Student: The target is Immunity protein 45 of a polymorphic toxin system from Krasilnikovia cinnamomea.

Target sequence: MPEKDGTVKHQGKVATPRVSAAAWTELTGYRAEYLSRGTVLRCPADYPYESVVDFLLIEDLESPSGFSLLVATGYKAGITLVRLPAEALLLRDGIRAVDRAWLVANWNAWIYERGPEGVLVAENYLAIDDPGDRDHG

Starting nanobody, numbered sequentially like the target: QVQLVESGGGLVQAGGSLRLSCAASGYTVSDYPNGWYRQAPGKERELVAGIDDDGDRTYYADSVKGRFTISRDNAKNTVYLQMNSLKPEDTAVYYCAAHDLVNGFRSYWGQGTQVTVSS

The two are predicted to dock like this:
């Protein structure tokens, strides 16, 4: 079937998380243009939620942007918080990621009405290095 | 369509009592967390009391603990706030909220009911 002009740009390489995680930084402070899959958003929250709730940015083929936020902690952990709309997609030089500016501007309407202030960003979770007794090499 | 309608506000003397009601339609109150909030002039809206969706866990601001009780009547689909030993500092517009009803961490809010406590 022929594609329409203005085709949705779901093609391209999804931005790859960096192995060495960066320090936590403020979402509203401009540091990067996009957020890659695996990004953690650490969100101050109020009743009925815990005082801090983490969201994980995941690839999601069901989302118009190809991305969703997953609740990573708290009593709602494991639930898809939101499937991000096509407008959240940043496509640059064949890389697909979430547009950070869009996310900040639309946080109240799409994510959490508390607002984006105080939300912290990390490129991924660092695995806990636990030197357990089963480690052979 | 979701609606929350507060009632029961008014003018009361210090030491008195009021019971606020939040009549809900378009959803079942027992399925979602509910809360009562208040906002005094020039102040930010604050949580007064909450009741969670599994029925029996309640939360209270320190300033009202022991004086206010949140409850619900599932048959009437209504959430209540019983306010005893009222103080002038309790003067505010009181809002009912229903949480977790929409995608994201978003809520529905009532229009509010005025409570005025005179000395």
């Amino acid at each position: 079937m022929p594609e329409k002009d203005g085709t949705v740009k779901h093609q391209g390489k999804v931005a790859t998380p960096r192995v060495s995680a960066a320090a936590w930084t403020e979402l509203t402070g401009y540091r990067a243009e996009y957020l890659s899959r695996g990004t953690v958003l650490r969100c101050p929250a109020d009743y009925p939620y815990e005082s801090v709730v983490d969201f994980l940015l995941i690839e999601d083929l069901e989302s118009p942007s190809g991305f969703s936020l997953l609740v990573a902690t708290g009593y709602k952990a494991g639930i898809t918080l939101v499937r991000l709309p096509a407008e959240a997609l940043l496509l640059r030089d064949g890389i697909r990621a979430v547009d950070r500016a869009w996310l900040v501007a639309n946080w109240n309407a799409w994510i959490y009405e508390r607002g984006p202030e105080g939300v912290l960003v990390a490129e991924n979770y660092l695995a806990i290095d636990d030197p357990g007794d089963r480690d052979h090499g | 369509q979701v609606q929350l309608v507060e009632s029961g506000g008014g003018l009361v003397q210090a030491g008195g009592s009021l019971r606020l009601s939040c009549a809900a339609s378009g959803y079942t109150v027992s399925d979602y967390p509910n809360g009562w909030y208040r906002q005094a002039p020039g102040k930010e809206r604050e949580l007064v009391a909450g009741i969670d969706d599994d029925g029996d866990r309640t939360y209270y601001a320190d300033s009202v603990k022991g004086r206010f009780t949140i409850s619900r009547d599932n048959a009437k689909n209504t959430v209540y706030l019983q306010m005893n030993s009222l103080k002038p500092e309790d003067t505010a517009v009181y809002y009912c909220a229903a949480h977790d009803l929409v995608n994201g961490f978003r809520s529905y809010w009532g229009q509010g009911t005025q409570v005025t406590v005179s000395s």

All structures and outcomes here are computed predictions, with no experiment behind them.

What do the binder edits D52->N, G104->L and R106->L do together?

Tutor: They are predicted to be very harmful, so the start remains the baseline. Originally, D52 in CDR2 grazes target Y47, while G104 and R106 in CDR3 hydrogen-bond to the target backbone at L81 and A109. The edited binder cannot be placed reliably, and no single edit can be blamed.

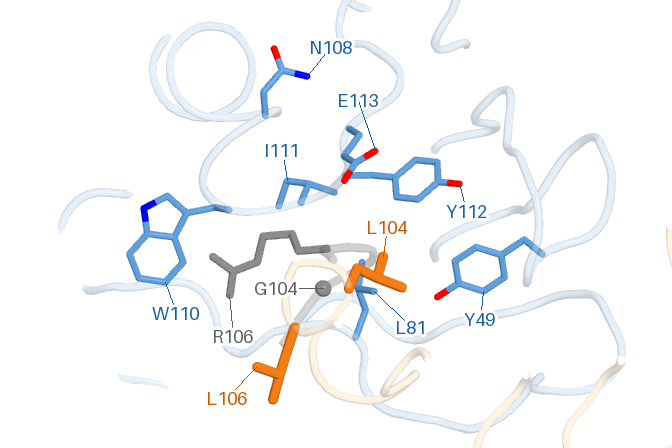
G104->L and R106->L near target L81, W110 and I111, with old side chains gray, new ones orange and target residues blue. The close-ups each come from a single predicted structure, whose polar contacts are dashed; a bond that most other predictions lack is treated as absent in the text.

Student: What about N103->H in CDR3?

Tutor: It is predicted to be harmless, and the baseline stays. Asparagine brushes target L81, whereas histidine rests against neighboring V82 to no evident advantage.

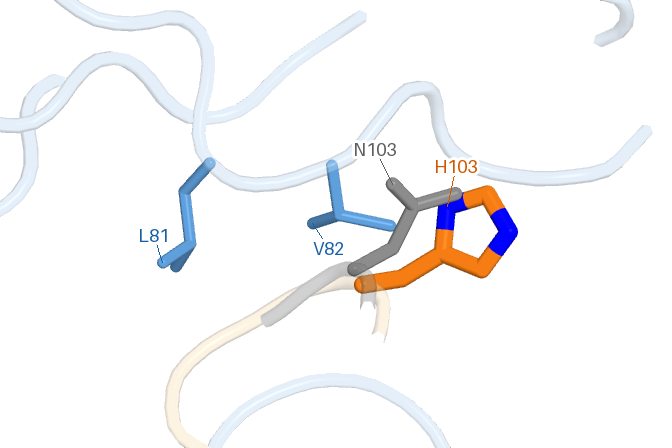
N103->H beside target L81 and V82.

Student: And N103->G?

Tutor: This is expected to help, and it becomes the baseline. Glycine forms a backbone hydrogen bond with target L81, although binder G104 and F105 lose theirs to target L81 and I111. Its flexibility may let the loop settle differently.

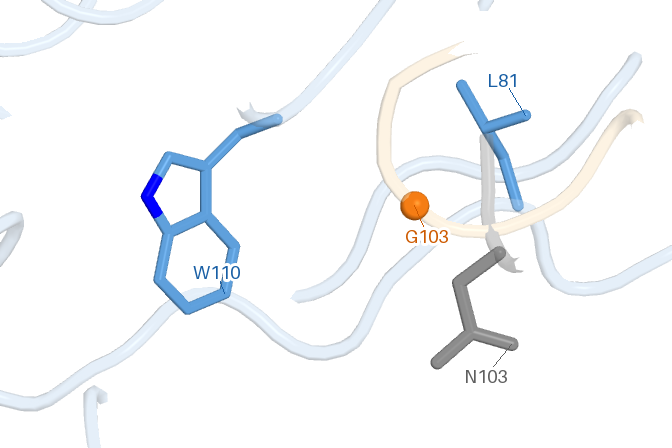
N103->G beside target L81 and W110.

Student: How does L101->I fare in the same loop?

Tutor: The effect is predicted to be neutral, so it is not kept. Both side chains lie against target Y49 and K76, with isoleucine trading P48 for I79. Binder G104 also regains its bond to target L81.

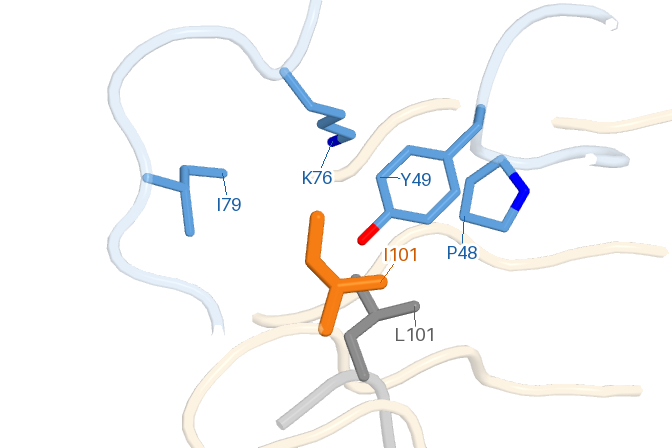
L101->I among target P48, Y49, K76 and I79.

Student: What happens with G50->E in CDR2?

Tutor: It is expected to hurt badly. Glycine lightly touches target Y47, and with glutamate no dependable binding arrangement emerges. There may be too little room for a long, charged side chain.

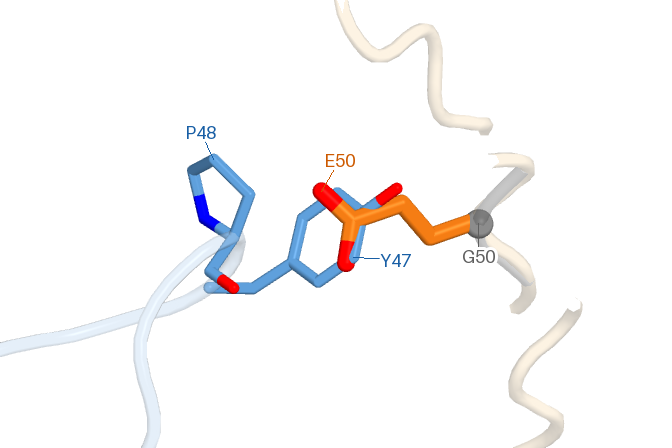
G50->E laid onto the baseline pose, near target Y47 and P48.

Student: Suppose N34->D, R57->W and L101->I come together?

Tutor: That design is predicted to be harmful. Binder position 34 in CDR1 keeps its backbone hydrogen bond to target Y47, but tryptophan in CDR2 loses arginine's contact with target Y75. Binder I101 retains only target K76, dropping P48 and Y49. Reduced packing could explain the decline, though the edits' shares are unclear.

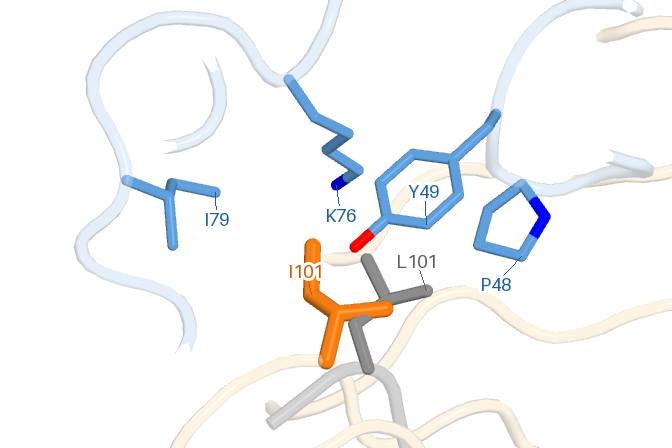
L101->I near target P48, Y49, K76 and I79.

Student: What does G103->D do?

Tutor: It is predicted to be harmless, but glycine stays. Aspartate gives up the backbone bond to target L81 and only skims L81 and V82. Backbone bonds from binder G104 to target L81, and from binder F105 to target I111 and E113, appear and may compensate.

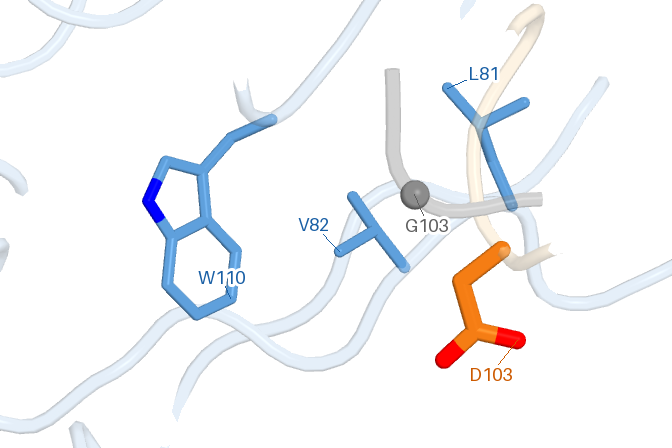
G103->D beside target L81, V82 and W110.

Student: And next door, G104->S?

Tutor: Serine is expected to hurt. The baseline glycine shares a backbone hydrogen bond with target W110, while serine merely grazes A109 and W110. The loop may need a shape that glycine adopts more easily.

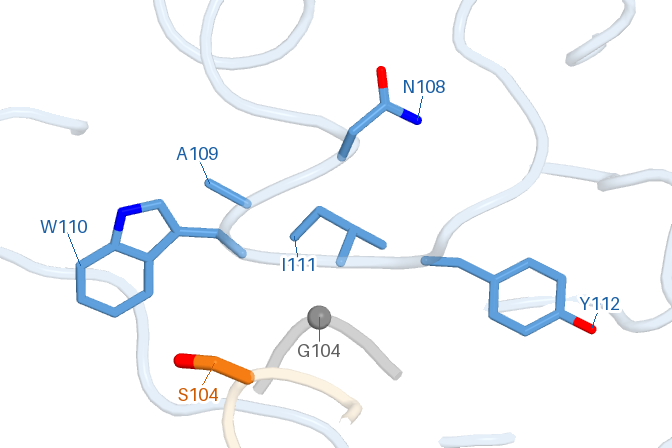
G104->S near target A109, W110 and I111.

Student: What about T28->S in CDR1?

Tutor: No real change is expected, and the baseline stands. Neither residue has a lasting contact with the target, and a new hydrogen bond from binder D52 to target Y75 brings no clear benefit.

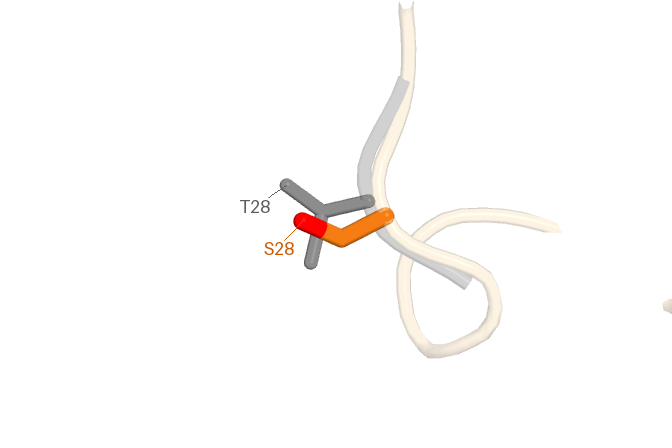
T28->S, with no target residue close enough to draw.

Student: How about G104->E?

Tutor: This edit is predicted to be very harmful. Like serine, glutamate loses the backbone bond to target W110 and only brushes A109 and W110. Its greater size and charge may add to the cost.

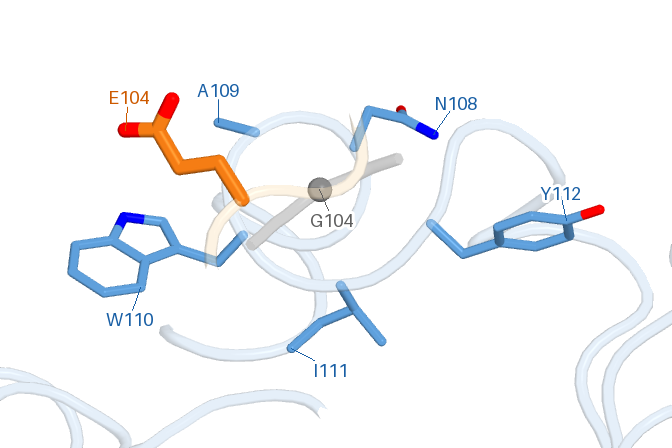
G104->E near target A109, W110 and I111.

Student: And L101->K?

Tutor: Lysine is expected to hurt severely. Leucine nestles against target P48, Y49 and K76, whereas lysine brings a positive charge close to that same K76. Repulsion and lost hydrophobic packing are the likely causes.

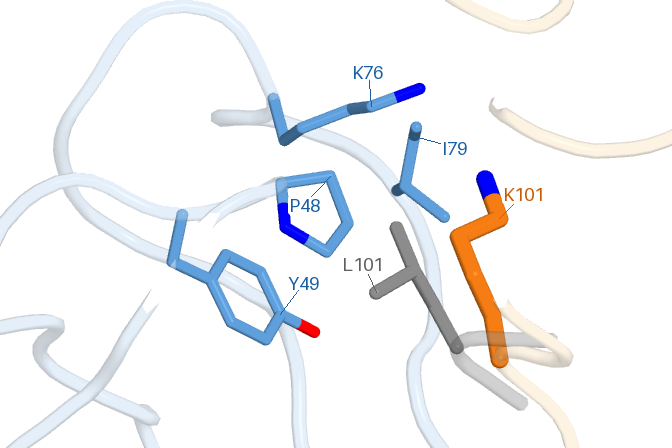
L101->K among target P48, Y49, K76 and I79.

Student: What comes of combining Y32->L, L101->I and F105->S?

Tutor: Together they are predicted to be helpful, and all three enter the baseline. Binder position 32 in CDR1 has no stable target contact before or after. I101 keeps leucine's partners and adds target I79. Where binder F105 lay against target P48, Y112 and E113, serine touches Y49 and Y112, hydrogen-bonds to Y49, and makes backbone bonds with I111 and E113. Binder G104 and S107 also gain backbone bonds to target L81 and E113, respectively. CDR3 may be better seated, but no edit earns the credit alone.

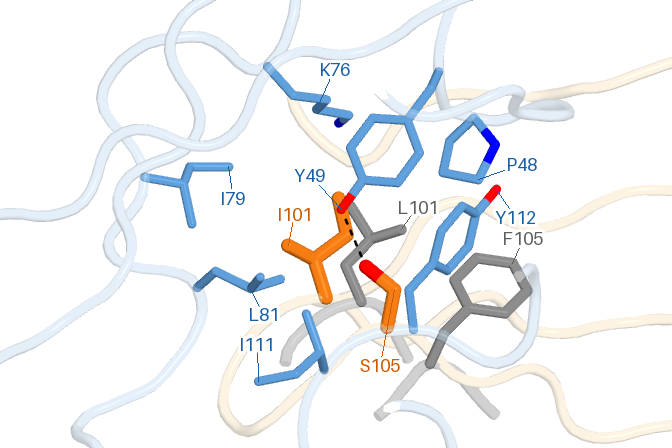
F105->S and L101->I near target Y49, I79, I111 and Y112.

Student: What does S105->I do from there?

Tutor: It is expected to help and is carried forward. Isoleucine keeps the packing against target Y49 and Y112 and the backbone bond with I111, but loses the hydrogen bonds to Y49 and E113. Binder I101 now also reaches target V71 and L81. Better hydrophobic packing seems to outweigh the losses, which include binder D52's salt bridge to target K76 and the contacts of binder D52 and R57 with target Y75.

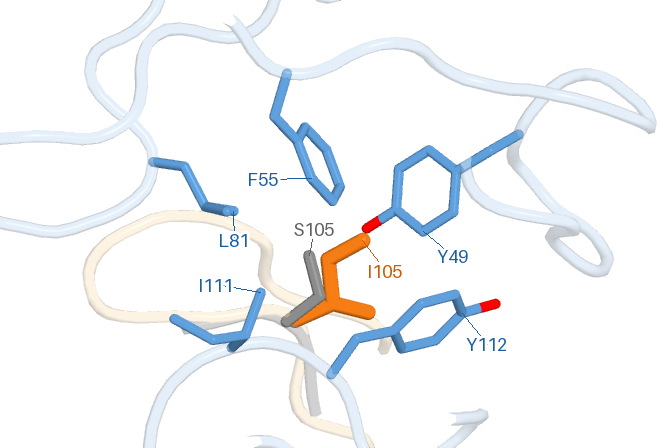
S105->I among target Y49, F55, L81, I111 and Y112.

Student: What about G104->L by itself?

Tutor: It is predicted to be very harmful. Leucine lies along target A109 through Y112, but glycine's backbone bond to target L81 disappears. Binder I101 also loses target V71, I79 and L81. Contacts regained with target P48, Y75 and K76 apparently cannot make up for that.

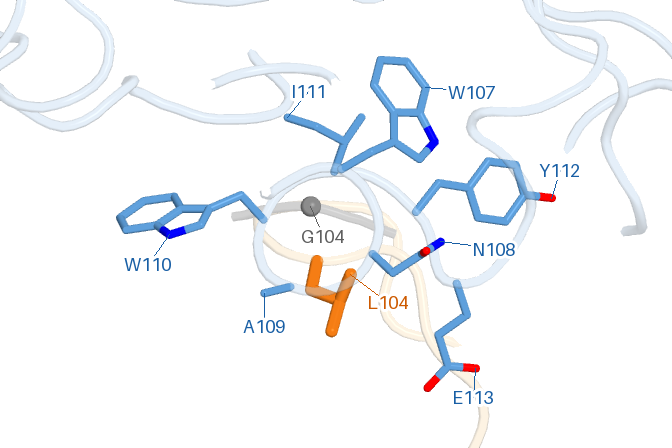
G104->L beside target A109, W110, I111 and Y112.

Student: And N34->Y?

Tutor: Tyrosine is expected to hurt greatly. The backbone hydrogen bond to target Y47 persists, so the contacts do not explain this result.

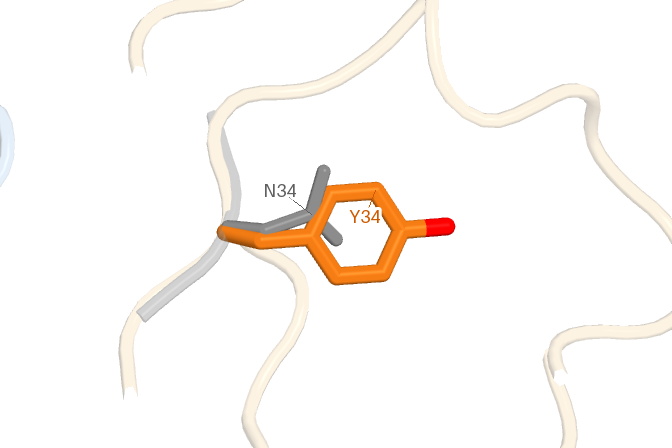
N34->Y with the old binder laid onto the new pose and no target residue close enough to draw.

Student: How does G103->I fare?

Tutor: This design is predicted to be much worse off, with the edit strongly harmful. Isoleucine keeps the backbone bond to target L81 and adds contact with W110, while binder R57 regains target Y75. However, binder I101 loses target V71 and L81. Since aspartate is tolerated here in an earlier design, the trouble may be isoleucine's branched, hydrophobic bulk shifting the loop.

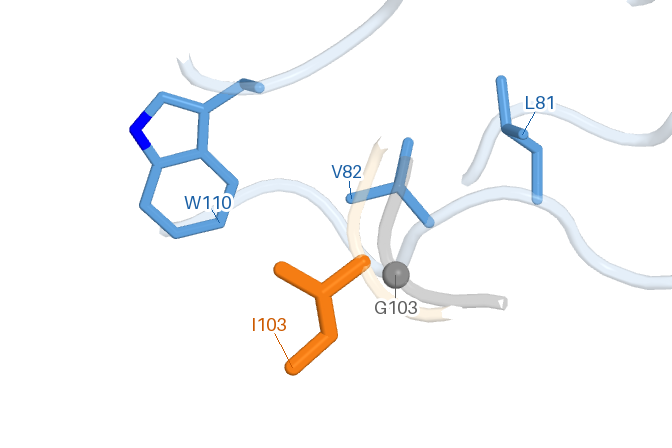
G103->I beside target L81, V82 and W110.

Student: What about T28->S, D56->G and I105->S together?

Tutor: They are expected to hurt. Binder positions 28 and 56, the latter in CDR2, make no persistent target contact either way. S105 restores hydrogen bonds to target Y49 and E113, and binder P33 and D52 gain contacts, but I101 again loses target V71 and L81. That fits the earlier preference for isoleucine at 105, though the other edits may contribute.

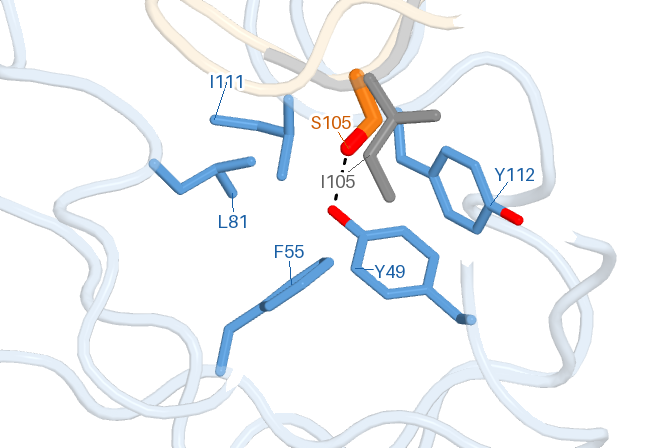
I105->S among target Y49, F55, L81, I111 and Y112.

Student: Which design comes out best overall?

Tutor: The one carrying Y32->L, L101->I, N103->G and F105->I. It is predicted to be far better than the start, with a confidently modelled interface.

Its sequence: QVQLVESGGGLVQAGGSLRLSCAASGYTVSDLPNGWYRQAPGKERELVAGIDDDGDRTYYADSVKGRFTISRDNAKNTVYLQMNSLKPEDTAVYYCAAHDIVGGIRSYWGQGTQVTVSS

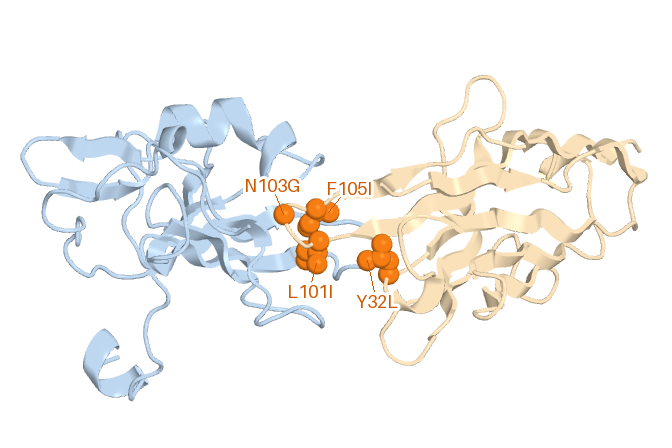
The whole final complex, with the target pale blue, the binder pale orange and side chains that differ from the start as orange spheres.

Student: So what does this target want from a binder?

Tutor: The predictions favor a CDR3 that combines hydrophobic packing with backbone hydrogen bonds. Binder I101 lies against target Y49, V71, K76, I79 and L81, while binder I105 meets target Y49 and Y112 and bonds to I111. Between them, glycines 103 and 104 pair with the backbone of target L81, and binder R106 bonds to the backbone of target A109.

Outside CDR3, binder P33, N34, L47, I51 and Y59 join the loop's H99 around target Y47 and P48. Binder D53 and D54 meet target Y75, with D53's negative charge complementing target K76.

The predictions favor keeping glycine at binder position 104, where every replacement tried hurts. They also argue against lysine at 101, isoleucine at 103, glutamate at 50 and tyrosine at 34.